How can a small helical protein hold on to a surface where an aromatic ring sits among acids and bases? Nonpolar groups gain from being covered, while charged groups pay for losing water unless they find a partner. That was the problem posed by our target, the Mrr-like N-terminal domain-containing restriction system protein from Rhodocyclales. Every structure and outcome here came from a structural model, so the effects are plausible predictions that nobody has checked by experiment.

The target sequence: MHPIFDADALLLLALVPASKRRPATLEEIVIALASVRPELPGAARLRDAFARLSAHGLLLAQDGGYTLSTGAQALLAKVPKKGDAGERVFSLKQALTDFDSPADQPKIELSAAEVGEAVKVWQASLPPPTKSEKFTARTGIKKGPAAARSGSFKPPRKRDFE

The starting minibinder, 92 residues long: LNYFFRYYYPYVRRLDPEEFLDLMTNAMFQFLRYIRRSRPSRRRARREARRFFREAREVFRQYRRRNGVSAAIERRFRRNIAYAKRALERLL

Folding the sequences together gives this model.
């Protein structure tokens, strides 16, 4: 059994609105991820989630974008449509843990550059910070020792996807 | 003694807080699966749950002592415990 990460559930939840009319671009997915939970997964975790979900046939590449398989839609139907985002993430991770499908489908392997560009597009779509928000963001920069990989999504203006 | 934590405890010290939370949550899913499969009496299930969640909090406390955690990480852990308890009650 593979561990299931928050990024796996967040990605599936983001794809629901983002791919509703047509397969979503990576940029549209990042915007939708931020709407689900403001703390985006680190770039490495997002890339791993794409590879994991596609290998299990839950995330599909289609028409230059990404969409949910029928199997992913069935899993999402088990999640309460109402309730806080945290509980929806928890419930979907539980469903993913019980999902009994082999990881034998082609993996979608995003490059660091692709993910970095999509995050920059999302950052450019944000409203300009106010004086209060600028002060808070500056003083909130983390200085402690962090695992290099999981710290890739520090405040968005710093280390973008090298 | 709870086998849900045996495979994870030697690695816990080295995990960043996000990895640590993911691992703890996966242990909760394993416990819920165990209860669903074994279908113990309600009384036994509650006894085992008390032991499981006590051990989960102890593992979290040890991690926090050694690595420190933000208030946000601690809140997410407590909420996940609450979600797991609700999921357990739906099984009973």
């Amino acid at each position: 059994m593979h561990p299931i990460f928050d990024a796996d559930a967040l990605l599936l939840l983001a794809l629901v609105p983002a791919s509703k009319r047509r397969p979503a671009t990576l940029e549209e997915i990042v915007i939708a991820l931020a709407s689900v939970r403001p703390e985006l997964p680190g770039a490495a975790r997002l890339r791993d989630a794409f590879a994991r979900l596609s290998a299990h046939g839950l995330l599909l590449a289609q028409d230059g974008g990404y969409t949910l398989s029928t199997g992913a839609q069935a899993l999402l139907a088990k999640v309460p449509k109402k309730g806080d985002a945290g509980e929806r993430v928890f419930s979907l991770k539980q469903a993913l843990t019980d999902f009994d499908s082999p990881a034998d489908q082609p993996k979608i392997e995003l490059s660091a550059a692709e993910v970095g560009e999509a995050v920059k597009v999302w950052q450019a779509s944000l409203p300009p910070p106010t004086k209060s928000e600028k002060f808070t963001a500056r003083t909130g920069i983390k200085k402690g020792p962090a695992a290099a990989r999981s710290g890739s999504f520090k405040p968005p203006r710093k280390r973008d996807f090298e | 003694l709870n086998y849900f934590f045996r495979y994870y405890y030697p690695y816990v010290r080295r995990l960043d807080p996000e990895e640590f939370l993911d691992l703890m949550t996966n242990a909760m899913f394993q416990f819920l699966r165990y209860i669903r499969r074994s279908r113990p009496s309600r009384r036994r299930a509650r006894r085992e749950a008390r032991r499981f969640f006590r051990e989960a909090r102890e593992v979290f406390r040890q991690y926090r002592r050694r690595n420190g955690v933000s208030a946000a990480i601690e809140r997410r852990f407590r909420r996940n415990i609450a979600y797991a308890k609700r999921a357990l009650e739906r099984l009973l």

The binder approached with its second and fourth helices. Its T25, F29, N80, Y83 and A84 gathered around the target's F90, with salt bridges farther out. Each variant was compared with the baseline, the best design up to that point.

We began with F29->D and Q30->Y, a pair the calculation strongly disfavored. The binder's F29 had rested against the target's F90, K93, Q94 and T97, whereas position 30 had no consistent partner. The variant could not be placed reliably on the target. Probably a short, charged aspartate was a poor substitute for a ring on that surface.

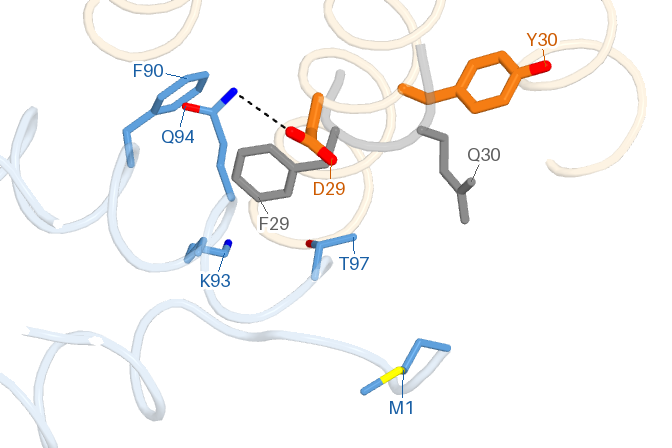
F29->D and Q30->Y near target F90, K93, Q94 and T97, with old side chains gray, new ones orange and target residues blue. Dashes in these pictures mark polar contacts in a single prediction; the text follows the consensus of the predictions, so the two can differ.

The next variant combined E19->V, R76->Y, Y83->H and A84->L, and was a much poorer predicted binder. On the fourth helix, Y76 replaced a salt bridge to the target's D6 with a hydrogen bond and packing. H83 lost the tyrosine's hydrogen bonds to target D84 and the E87 backbone, and L84 only grazed F90, where alanine had fitted. Position 19 still just brushed target R45. The binder shifted, perhaps crowded by the leucine, though no swap could be blamed alone.

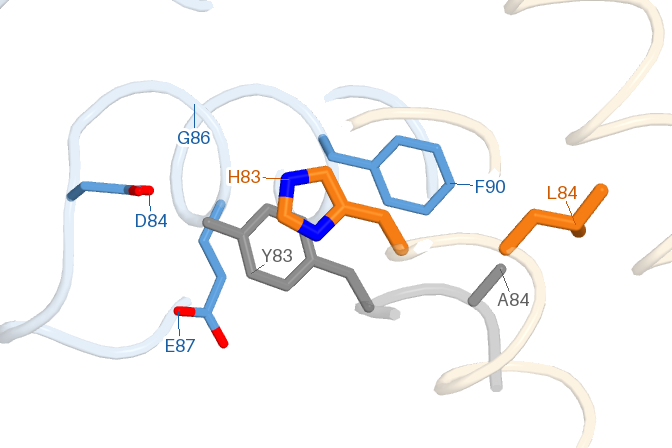
Y83->H and A84->L beside target D84, G86, E87 and F90.

Y83->N with A84->T was expected to hurt badly. The binder's Y83 had covered the target's G86, E87 and F90, and its A84 had also met F90. With both changed, the model found no trustworthy arrangement. Shrinking one side chain while adding a polar branch to its neighbor may have spoiled the fit around that ring.

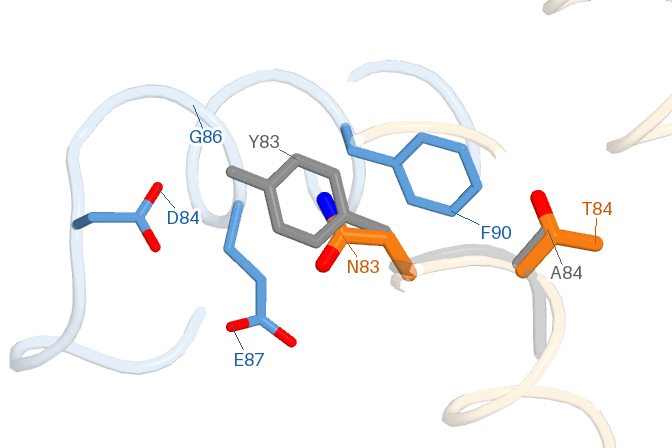
Y83->N and A84->T near target G86, E87 and F90, with the variant laid onto the earlier design's pose.

E18->K and R36->H together left the prediction about level. The first removed a binder acid from beside the target's D6, and the second gave up a salt bridge to target D98. Neither new side chain found a lasting partner, but the binder moved and its R90 paired with target E87. Gains and losses may have cancelled.

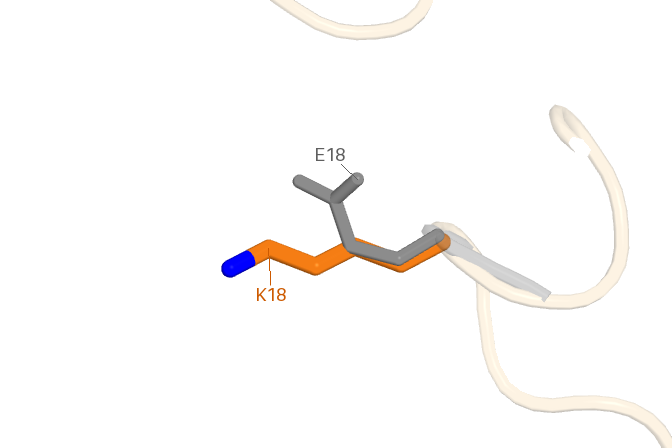
E18->K, with the old binder laid onto the new pose and no target residue close enough to draw.

For Q30->W with R33->N, the calculation had no real preference. The binder's R33 had hydrogen-bonded to the backbone of target T97 and formed a salt bridge with D98. Asparagine kept neither, and tryptophan was as unengaged as the glutamine before it. Those arginine contacts seemed dispensable here, perhaps because water competes well at the edge of an interface.

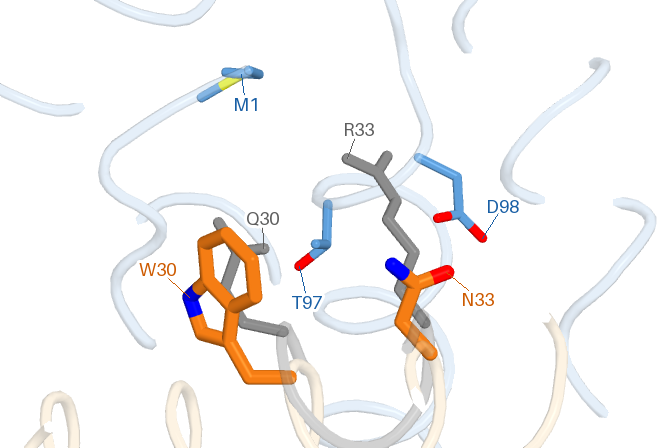
R33->N and Q30->W near target M1, T97 and D98.

Then came E19->Q and Y83->F, an equally good predicted binder, more or less. Position 19 lost its faint touch on the target's R45. The binder's F83 still lay against target G86, E87 and F90, but without the hydrogen bonds to D84 and the E87 backbone. This suggested that covering the surface mattered more than the tyrosine's hydroxyl.

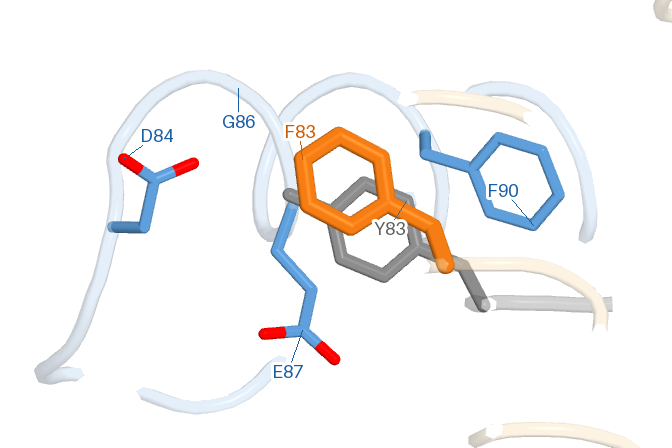
Y83->F against target D84, G86, E87 and F90.

Pairing E19->A with F29->D gave a far poorer predicted binder, with no dependable placement on the target. The binder's E19 had hardly reached target R45, while F29 had been packed against F90 and its neighbors. Aspartate at 29 had now fared this way with different companions, making it the likely cause.

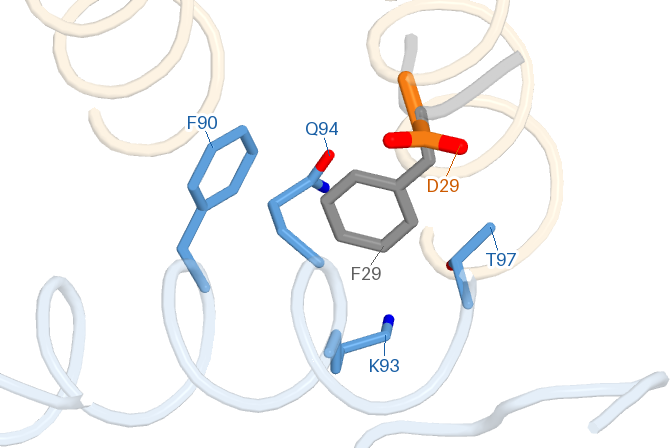
F29->D facing target F90, K93, Q94 and T97.

A72->E with Y83->L was favored by the calculation. The binder's L83 gave up the tyrosine's hydrogen bonds and its contact with target G86, but stayed against E87 and F90. E72, replacing an idle alanine, packed against the target's E39 despite their matching charges. Meanwhile the binder's R79 gained a salt bridge to target E87, possibly given room by the smaller leucine. Both swaps entered the baseline.

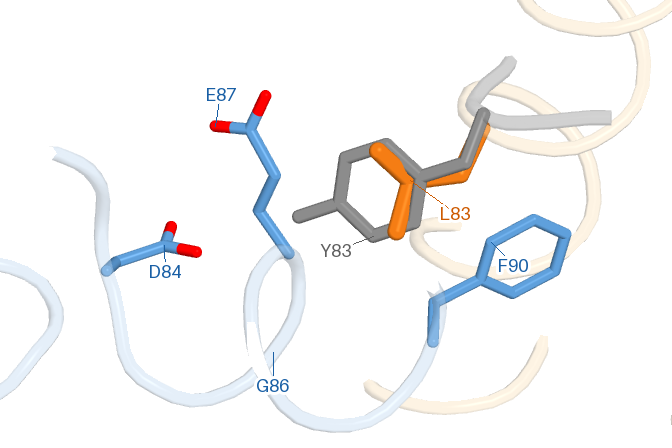
Y83->L beside target D84, G86, E87 and F90.

On that background, E19->D and F29->H were expected to help. Where glutamate had only skimmed the target's R45, the binder's D19 made salt bridges to both R45 and R159. H29 kept the packing on target F90, K93 and Q94 and reached T97 as well. Unlike aspartate, histidine offers a flat, usually neutral ring, which may suit this partly polar patch. The binder shifted, bringing its L32 onto F90 and its R33 onto T97, while its N26 lost a hydrogen bond to the target's I4 backbone. The pair was carried forward, with the credit undivided.

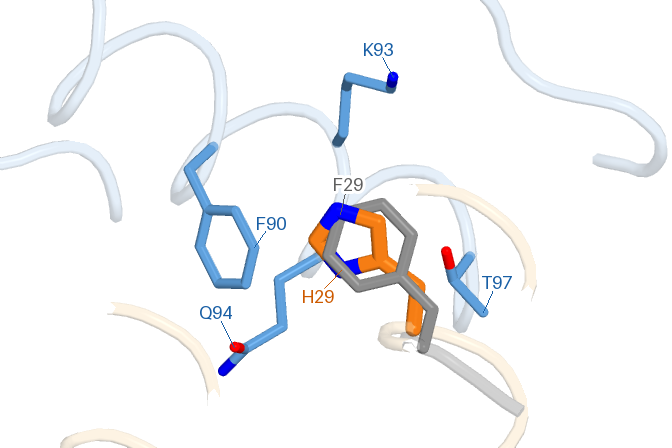
F29->H against target F90, K93, Q94 and T97.

Q30->L with L83->Y was expected neither to help nor to hurt. The binder's Q30 had by now acquired a hydrogen bond to target H2, which leucine could not make. Y83 recovered its old hydrogen bonds and its contact with target G86, but the binder's R79 lost its bridge to E87. This looked like an even trade, and it cautioned against crediting L83 alone for the earlier gain.

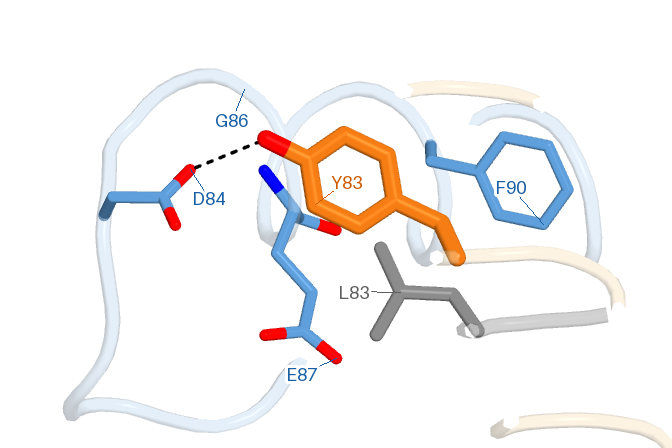
L83->Y beside target D84, G86, E87 and F90.

The calculation heavily disfavored the combination of E18->L, H29->F, L83->M and R86->K. The binder's L18, F29 and M83 all kept their predecessors' packing, but K86 did not retain arginine's salt bridge to target E87. As the binder moved, its L32, R33 and E72 lost their packing on target F90, T97 and E39, respectively. Swaps that looked mild individually may together have unseated it.

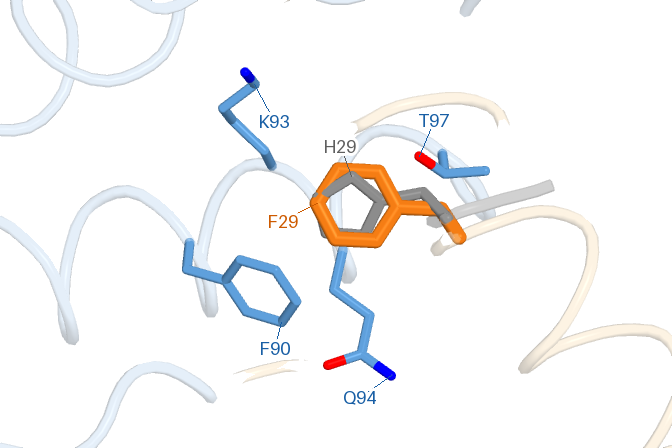
H29->F against target F90, K93, Q94 and T97.

Another variant carried E18->Q, H29->Y, L32->Q and R79->L, and was a poorer predicted binder. Some contacts looked attractive: the binder's Q18 hydrogen-bonded to target D6 instead of repelling it, and Y29 added a hydrogen bond to the F90 backbone. But Q32 scarcely reached the F90 ring that leucine had covered, and L79 traded salt bridges to target D84 and E87 for packing on G86. Those losses apparently outweighed the new bonds.

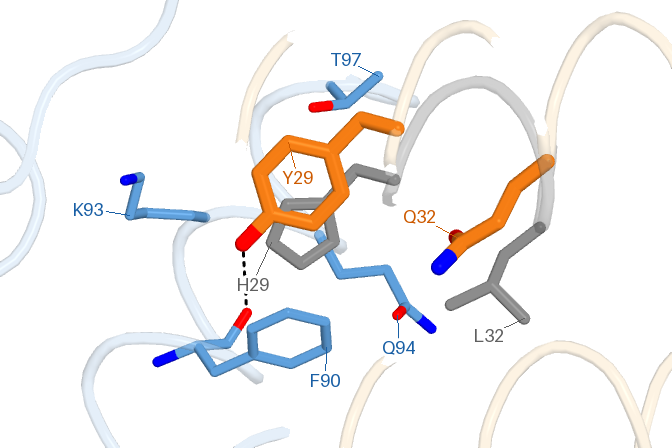
H29->Y and L32->Q near target F90, K93, Q94 and T97.

With D16->E and D22->Y, predicted binding fell sharply. The binder's D16 had formed a salt bridge with target R45, which the longer glutamate missed. Its D22 had paired with target K93 and accepted a hydrogen bond from the D6 backbone. Tyrosine lost both, although it still touched F5 and bonded to the I4 backbone in a shifted complex. Short acids seemed well matched here, but their contributions were not separated.

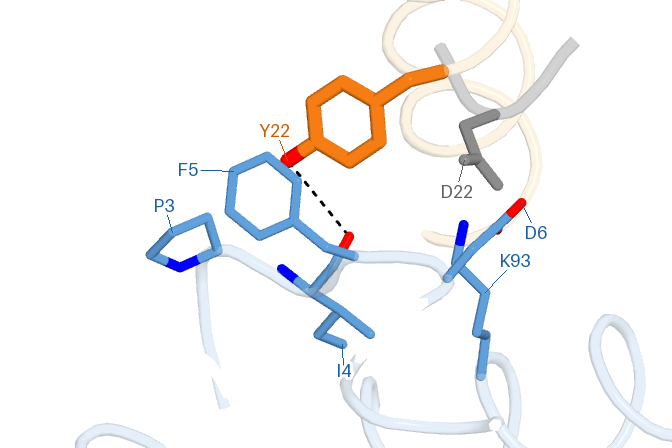
D22->Y among target P3, I4, F5, D6 and K93.

L21->H, A27->I, Q30->Y and R79->Q together made a better predicted binder. The binder's Y30 kept glutamine's hydrogen bond and packing with target H2, and its larger ring also reached T97. Q79 gave up arginine's salt bridges, but hydrogen-bonded to target D84 and packed on G86. H21 just brushed target D6, and I27 made no lasting contact. The binder resettled with its N26 against target I4, though its R76 left D6. Broader coverage near the target's N-terminus may explain the gain, and all four swaps joined the baseline.

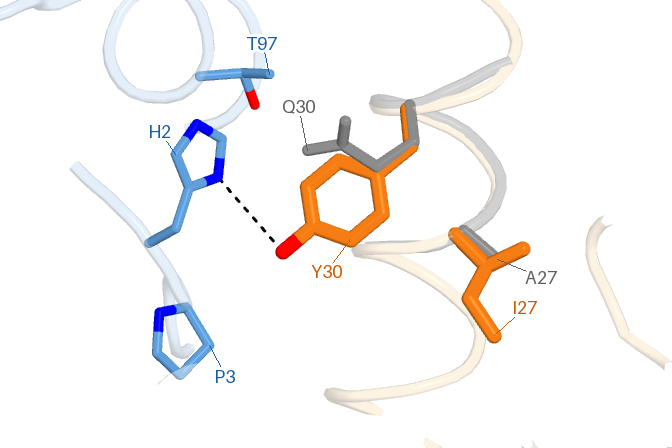
Q30->Y and A27->I near target H2, P3 and T97, with the old binder laid onto the new pose.

The set Y30->L, R33->H, Q79->N and L83->T was expected to hurt considerably. Both Y30 and R33 of the binder had engaged target H2 and T97, and their replacements let go, leaving H33 grazing D98. The shorter N79 lost target D84 and G86, although T83 still packed on E87 and F90. Earlier changes at 30 and 33 had been tolerated, so the damage may have come from loosening both helices at once.

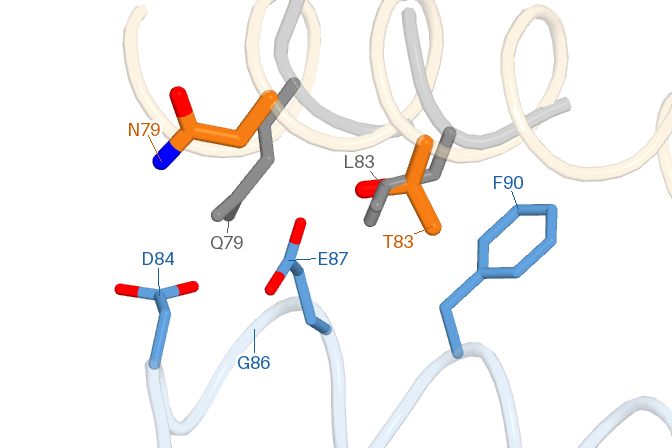
L83->T and Q79->N near target D84, G86, E87 and F90.

N2->S with N26->S was neither favored nor disfavored. Binder position 2 stayed clear of the target. S26 preserved the hydrogen bond to the target's I4 backbone, packing on P3 instead of I4, while the binder's Y30 moved from the side chain of target H2 to its backbone and M1. Either small polar residue seemed adequate at 26, and the baseline stood.

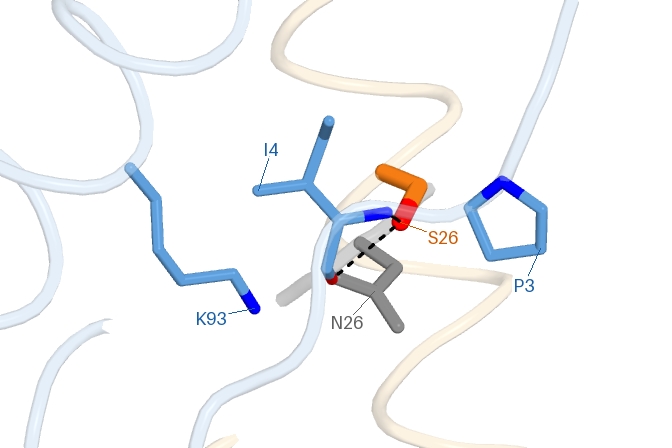
N26->S beside target P3, I4 and K93.

The best design overall therefore carried E19->D, L21->H, A27->I, F29->H, Q30->Y, A72->E, R79->Q and Y83->L. It was a far better predicted binder than the start, with a confidently modelled interface.

Its sequence: LNYFFRYYYPYVRRLDPEDFHDLMTNIMHYFLRYIRRSRPSRRRARREARRFFREAREVFRQYRRRNGVSAEIERRFRQNIALAKRALERLL

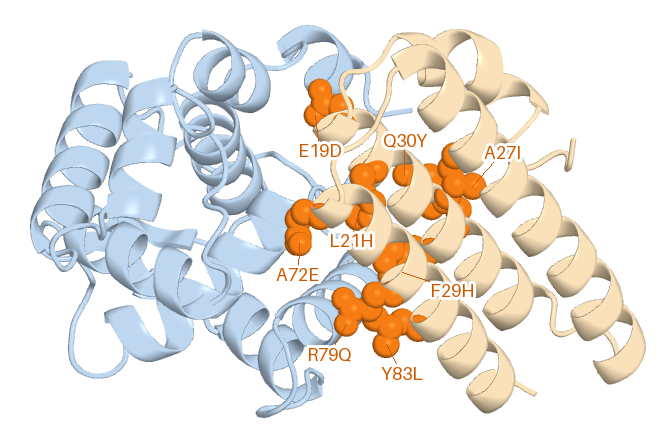
The final complex, with the target pale blue, the binder pale orange and side chains that differ from the start as orange spheres.

So what did this target want? The predictions favored a close fit around its F90, supplied by a ring at binder position 29, leucine at 32, asparagine at 80, leucine or an aromatic residue at 83, and a small alanine at 84. Around that center, they favored aspartates at binder positions 16 and 19 for target R45 and at 22 for K93, and arginine at 86 for E87. A small hydrogen-bonding side chain at binder position 26 suited the target's I4 backbone, tyrosine at 30 spanned its H2 and T97, and glutamine at 79 reached its D84.

The clearest thing to avoid was aspartate at binder position 29. Variants that enlarged position 84, replaced the aspartates at 16 and 22, or stripped contacts from both helices were also disfavored. Because the swaps always came in groups, these preferences remained inferences, and extra hydrogen bonds alone did not ensure a better predicted binder.